# Designing a minibinder for a RelE/ParE family toxin

The target is a type II toxin-antitoxin system RelE/ParE family toxin from a Verrucomicrobiota bacterium.

Target sequence: MPEYIRQVVRERRFEYELRGLIAEAIAADQFVEAAEFLIARDPLIGSQTEDPRVWAMPMALVEGAQVVLYYTFDENTVWFLSITRISNEQ

Starting binder: DEERRERERREAREAFRAALREVKALIRRFLDDDDLSDEEIEELRRRIIEIFEKHGGYSYFGQQFAQADDPEFFLRLARVLAQ

Here is the predicted structure of the unmutated complex.
Amino acid sequence: MPEYIRQVVRERRFEYELRGLIAEAIAADQFVEAAEFLIARDPLIGSQTEDPRVWAMPMALVEGAQVVLYYTFDENTVWFLSITRISNEQ
Amino acid sequence: DEERRERERREAREAFRAALREVKALIRRFLDDDDLSDEEIEELRRRIIEIFEKHGGYSYFGQQFAQADDPEFFLRLARVLAQ
């Protein structure tokens, strides 16, 4: 059976924040490829935030630092909205 | 320098895709059984990490499985990869 995968749109804010988290272009591409693979196939993998249209997916960077990728989706599309680092200070 | 960077990108994509093929096959074998014990989940986690390391180091996919402490979340990641 054919695999149906949502299209991913990367919002400008997400792109800007991603550059601040992962400066090297190849590494950023690899991270986005992983995020797209997981979320576009099953956007329910994350959790809803206080805004019911906004979902959050915890993800790990290669060095073990954790980030949260915020997104929304419909039947055909996932929008990557924002990505922020989780503090390790706890 | 452009040629080197392009080659590095191609090699990284090839290594990732090779690792992904192996991990998909592994997950499908494990998920053929409906119930995985905690021991089987930890074995699957260990083997997934080993595969990603074999094919070019610890990738962003390997990190997701290594850091998924919740067994339910781990299995959801695995099911997504096996699709």

All structures and binding effects here come from computation rather than experiment.

## 1. F61→H, R76→Y

Binder F61 rests on target A34, F37 and L38, while R76 touches target I45 and hydrogen-bonds to the L44 backbone. Is this candidate predicted to bind more tightly than the incumbent, our starting design?

No; predicted binding is far weaker, with no reliable pose. Polar histidine may suit that greasy patch poorly, though either edit could be responsible.

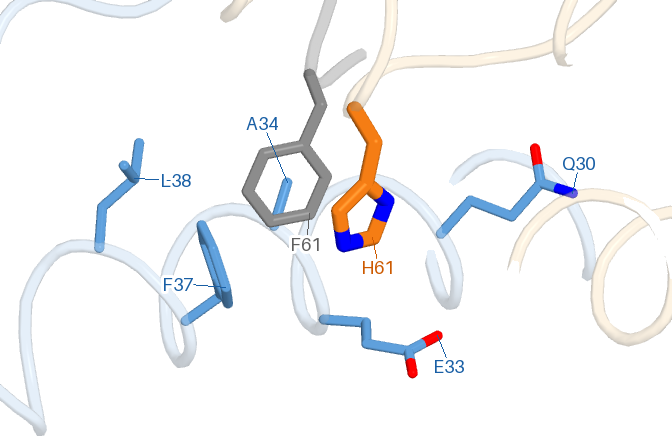
F61→H near target A34, F37 and L38, with the old side chain gray, the new one orange and target residues blue. In every panel, a dashed line is a polar contact in that particular model; the text counts only contacts that most of the models share.

## 2. F16→W, K24→E, F61→A

Binder F16 meets target E33, K24 grazes target F37, and F61 covers the patch around it. Are these edits harmful or helpful?

Harmful, the prediction suggests, and the pose becomes uncertain. Alanine may leave the hydrophobic patch uncovered, but its effect is not isolated.

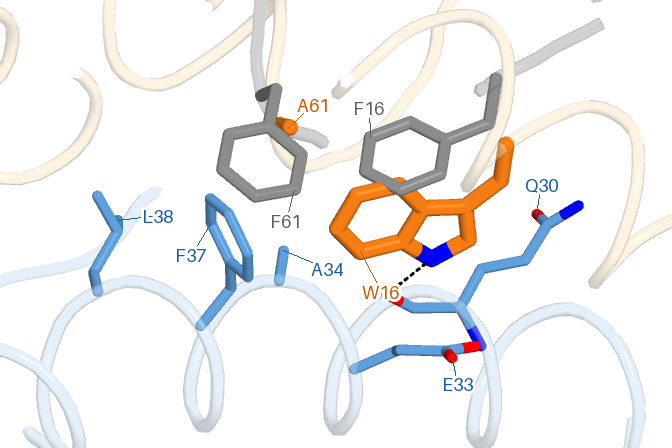
F16→W and F61→A near target E33, A34, F37 and L38.

## 3. L20→I, Y60→S, L81→R

Binder L20 and L81 touch target F37, and Y60 nestles among target I22, Q30, F31, L61 and V62. What do you predict for target engagement?

Probably much weaker engagement, without a dependable pose. Serine likely leaves the ring's pocket empty, and arginine brings charge to a nonpolar contact.

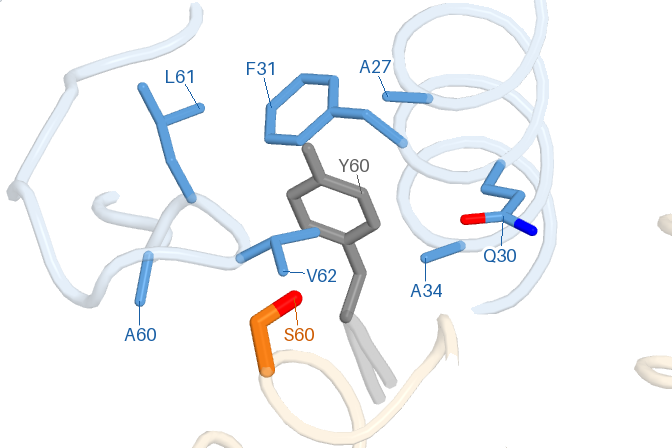
Y60→S near target Q30, F31, L61 and V62.

## 4. R9→Q, Q63→H, L77→W

Binder R9 forms a salt bridge with target D29, Q63 hydrogen-bonds to the target V62 backbone, and L77 lies against target L38 and I45. Does this candidate bind more tightly in the model?

No; modelled binding is far weaker, and its placement is unclear. Glutamine cannot form the salt bridge, and tryptophan may be too bulky for the leucine's space.

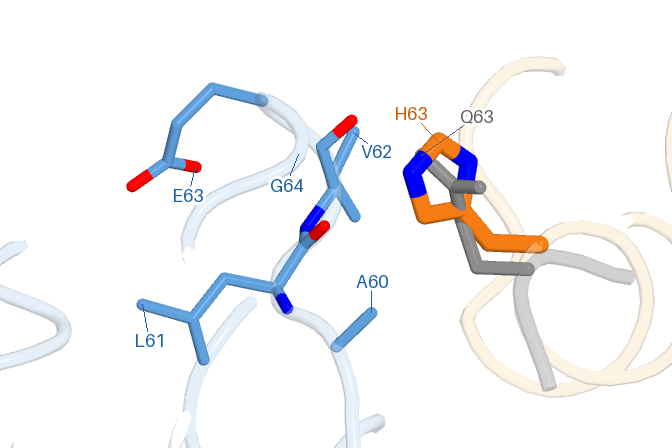
Q63→H near target A60, L61 and V62.

## 5. L77→G, V80→T

In the binder's fourth helix, L77 contacts target L38 and I45, and V80 meets target L38, R41 and D42. Do these edits hurt or help?

They are predicted to hurt badly, leaving no trustworthy pose. Both remove hydrophobic surface facing target L38, and glycine may also loosen the helix.

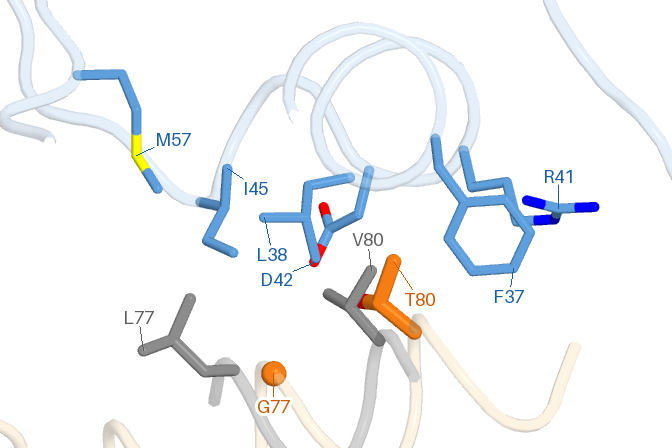
V80→T and L77→G near target L38, R41, D42 and I45.

## 6. Y58→N, Q64→Y

Binder loop residue Y58 brushes target V62, while Q64 touches target M59 and bonds to the A60 backbone. What should happen to engagement?

It probably weakens. N58 gains a hydrogen bond to the target Q30 backbone, but Y64 reaches target L38 and loses the bond to A60. That loss may outweigh the gain.

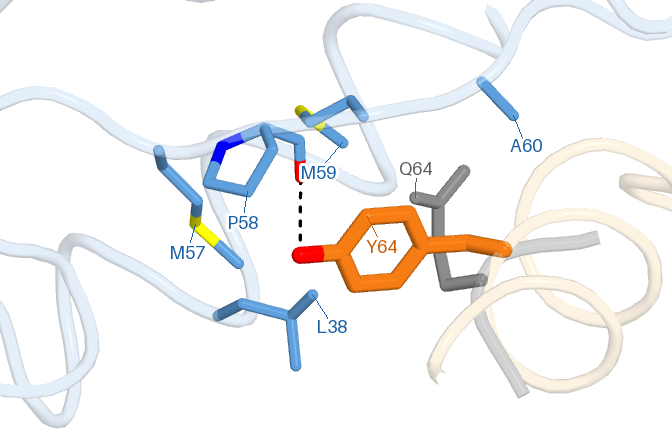
Q64→Y near target L38, M59 and A60.

## 7. R5→K, L77→V

Binder R5 only skims target I26, whereas L77 sits against target L38 and I45. Is tighter binding expected?

No; binding is expected to weaken, and the pose is unresolved. Valine, shorter and less suited to a helix, seems likelier to blame than the conservative lysine edit.

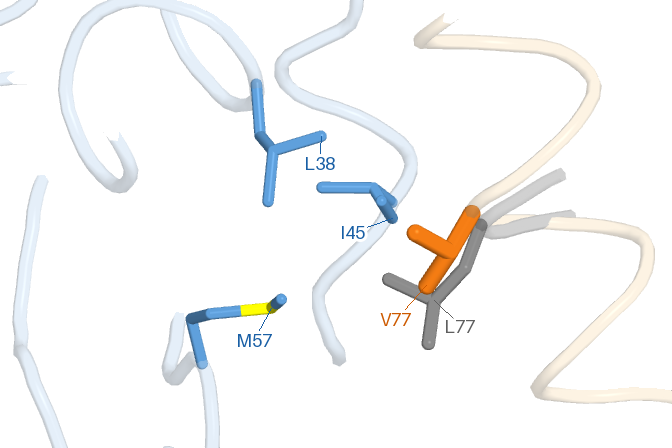
L77→V near target L38, I45 and M57.

## 8. R5→F, R76→M

Binder R5 lies at the fringe by target I26, and R76 bonds to the target L44 backbone. Is this pair harmful or helpful?

Harmful, according to the model. F5 finds target A25, and M76 keeps contact with target I45 but loses the hydrogen bond. That loss may contribute, as may repulsion now that binder K24 approaches target R41.

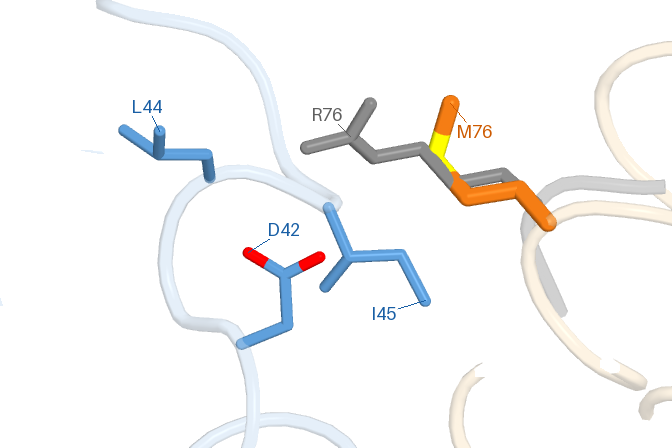
R76→M near target D42, L44 and I45.

## 9. A12→L, G57→A, Y58→N

Binder A12 grazes target Q30, G57 has no lasting contact, and Y58 brushes target V62. How do you expect engagement to respond?

It probably strengthens, making this the incumbent. L12 settles against target Q30, A57 just reaches it, and N58 hydrogen-bonds to its backbone and to target E33. Together they may anchor the binder on this target helix. N58 also appeared in candidate 6, so the accompanying edits matter.

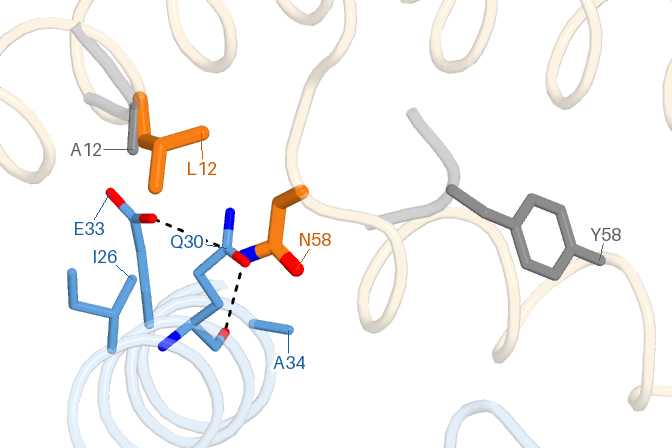
Y58→N and A12→L near target Q30 and E33, with the old binder laid onto the new pose.

## 10. S59→P, L77→M

Binder S59 lightly touches target V62, and L77 contacts target L38 and I45. Does this candidate bind more tightly than the incumbent in the model?

Yes, modelled binding is tighter, and both edits carry forward. P59 rests against target Q30 and V62, while M77 keeps the leucine's partners. Proline may steady the start of the third helix, and flexible methionine may fit more snugly.

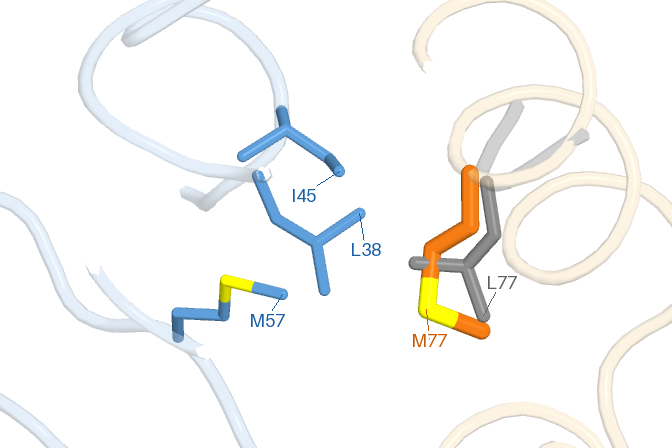
L77→M near target L38, I45 and M57.

## 11. R17→E, Q63→G, L81→H

Binder R17 now has no steady partner, Q63 bonds to the backbone of target L61 and V62, and L81 touches target F37. Harmful or helpful?

Neither, by prediction, so the incumbent stays. E17 remains unengaged, G63 loses the bonds and H81 still meets target F37. The bonds may be dispensable, or offset by a new salt bridge from binder R76 to target D42.

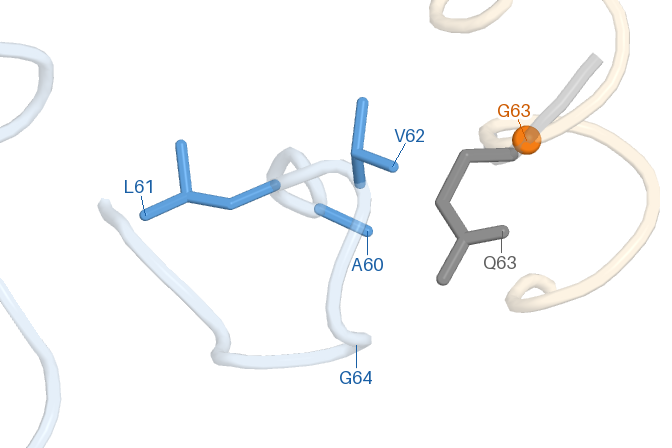
Q63→G near target A60, L61 and V62.

## 12. Y60→F, F61→L, Q64→T

In the third helix, binder Y60 fills the pocket by target F31, F61 covers target A34, F37 and L38, and Q64 bonds to the target A60 backbone. What follows for engagement?

Probably stronger engagement, and this becomes the incumbent. F60 keeps the pocket contacts, binder L61 holds target A34 and L38, and T64 preserves the bond. Trimmer side chains may let the helix seat better, as binder Q67 now bonds to the target G64 backbone.

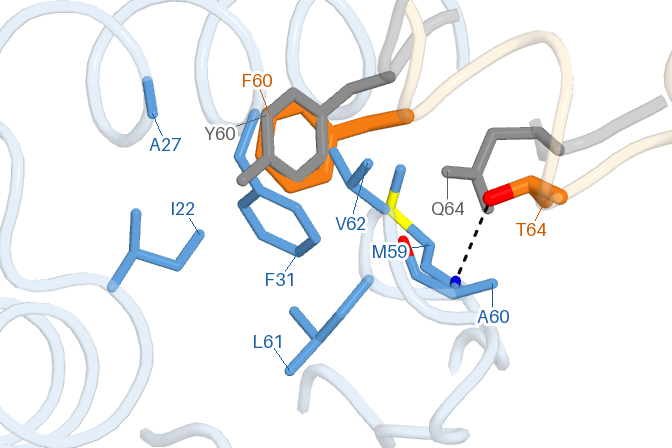
Y60→F and Q64→T near target F31, M59, A60 and V62.

## 13. R9→Y, F16→L

Binder R9 pairs with target D29, and F16 spans target E33 and F37. Is this candidate predicted to bind more tightly?

No, predicted binding is essentially unchanged, and the incumbent remains. Y9 hydrogen-bonds to target D29 and touches I26, while L16 keeps only target E33. A neutral partner for the aspartate may suffice.

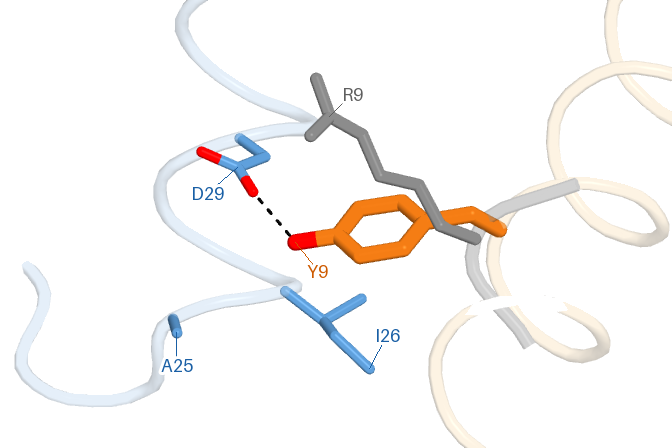
R9→Y near target I26 and D29.

## 14. F60→H, F73→L

Binder F60 occupies the pocket by target F31, and F73 leans on target M57 and P58. Do these edits harm or help?

Neither, in the model, so they are set aside. H60 loses target I22 but bonds to the backbone of target A27 and V62, perhaps an even trade. L73 retains the phenylalanine's contacts.

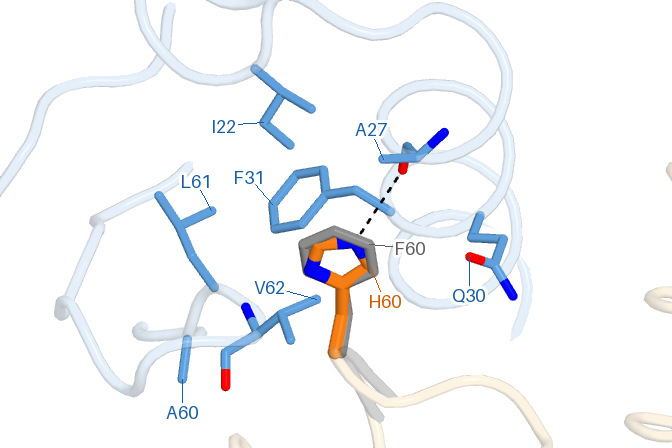
F60→H near target I22, A27, F31 and V62.

## 15. L12→D, N58→H, T64→W

Binder L12 skims target I26 and Q30, N58 bonds to the target Q30 backbone, and T64 sits by target M59 and A60. What is your forecast for engagement?

Probably far weaker engagement. D12 puts negative charge near target E33, and H58 trades the backbone bond for one to that glutamate. W64 gains contacts, including target F31 and L38, yet binder F60 loses target I22 and A27. The tryptophan may be prying the helix out of position.

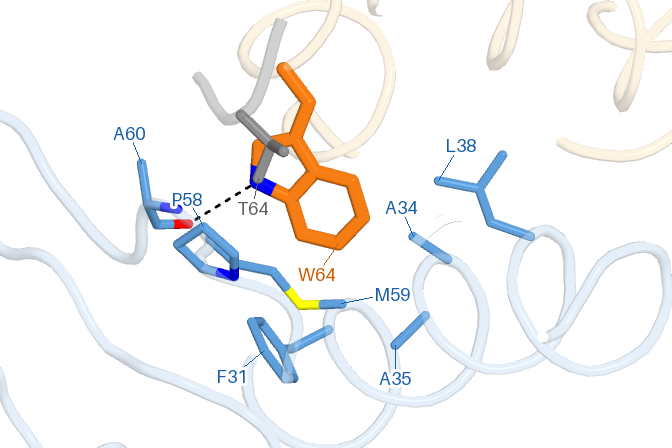
T64→W near target F31, A34, L38 and M59.

## 16. F73→Y, R76→F

Binder F73 contacts target M57 and P58, while R76 now only brushes target L44 and I45. Should binding tighten?

No; computed binding is far weaker. Both new rings lie against target I45, with Y73 bonding to its backbone, and binder residues 73 and 77 lose target M57. Crowding may displace the fourth helix.

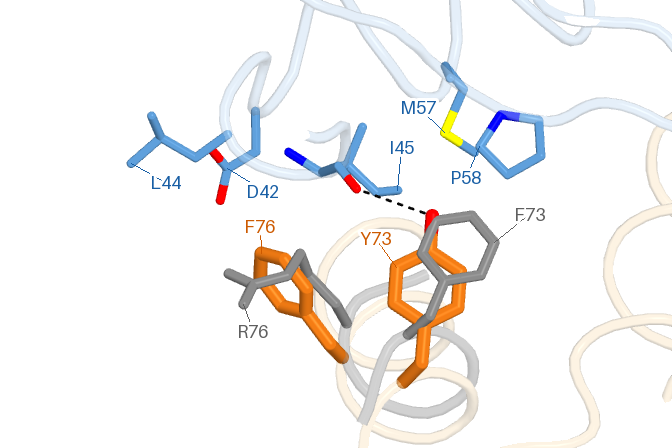
F73→Y and R76→F near target L44, I45 and M57.

## 17. N58→T, P59→W, M77→I

Binder N58 bonds to target Q30, P59 touches target V62, and M77 reaches target L38, I45 and M57. Is this set harmful or helpful?

Very harmful, the model suggests. T58 disengages, W59 moves to target Q30, and I77 keeps only target I45. The shorter, branched residues seem unable to reach their predecessors' partners.

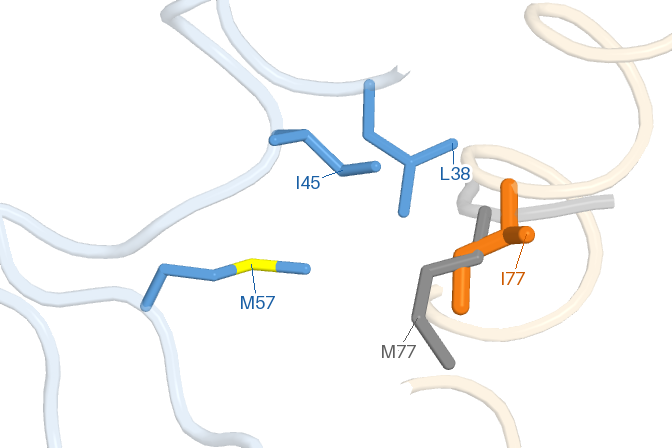
M77→I near target L38, I45 and M57.

## 18. L61→E, Q83→Y

Binder L61 lies against target A34 and L38, and terminal Q83 grazes target R41. What would you predict for engagement?

Probably much weaker engagement, with no credible pose. Burying glutamate's charge against a hydrophobic patch is the likelier cause.

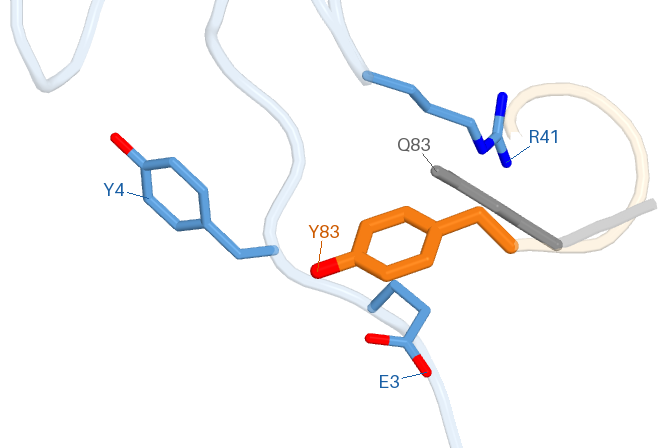
Q83→Y near target E3, Y4 and R41.

## 19. E8→R, A25→V

In the first helix, binder E8 touches target I26, and binder A25 has no lasting target contact. Is this candidate predicted to outbind the incumbent?

Yes, predicted binding is tighter, and both edits stay. R8 still touches target I26, and V25 remains off the interface, so the contacts do not explain the gain.

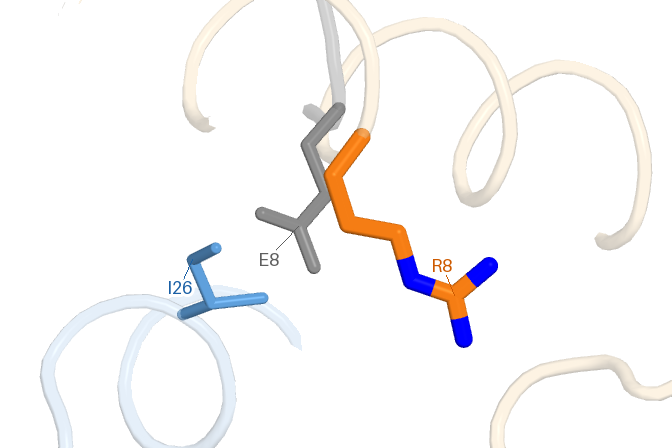
E8→R beside target I26.

## What the predictions favor

Candidate 19 is the best overall, ranking far above the start with a confidently predicted interface. It carries E8→R, A12→L, A25→V, G57→A, Y58→N, S59→P, Y60→F, F61→L, Q64→T and L77→M.

Final binder: DEERRERRRRELREAFRAALREVKVLIRRFLDDDDLSDEEIEELRRRIIEIFEKHGANPFLGQTFAQADDPEFFLRMARVLAQ

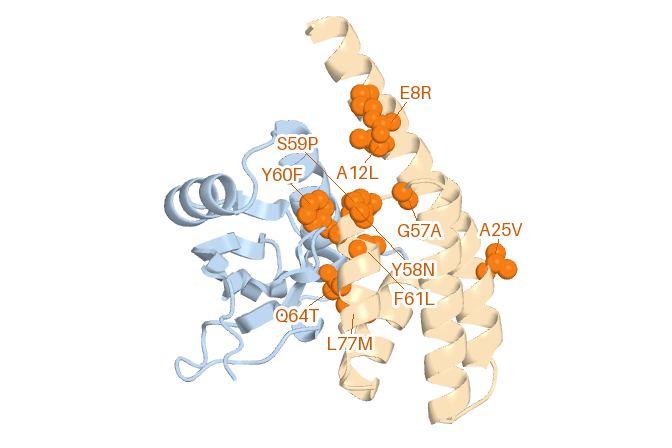
The final complex, with the target pale blue, the binder pale orange and side chains that differ from the start as orange spheres.

Because edits came in groups, each positional preference is an inference. The predictions favor a ring at binder position 60 for the pocket around target F31 and V62, a hydrophobe such as leucine at 61 for target A34 and L38, and methionine at 77 to span target L38, I45 and M57. Binder F16, L20, V80 and L81 extend this nonpolar cover around target F37 and L38, while phenylalanine or leucine at 73 meets target M57 and P58.

Favored polar anchors are binder N58, T64, Q67 and R76, bonding to the target backbone at Q30, A60, G64 and I45 respectively, with binder P59 starting the third helix. Arginine or tyrosine at binder position 9 can partner target D29.

The predictions discourage large rings at binder positions 64, 76 and 77, short or beta-branched residues at 77, serine at 60, small or polar residues at 61, and negative charge close to target E33.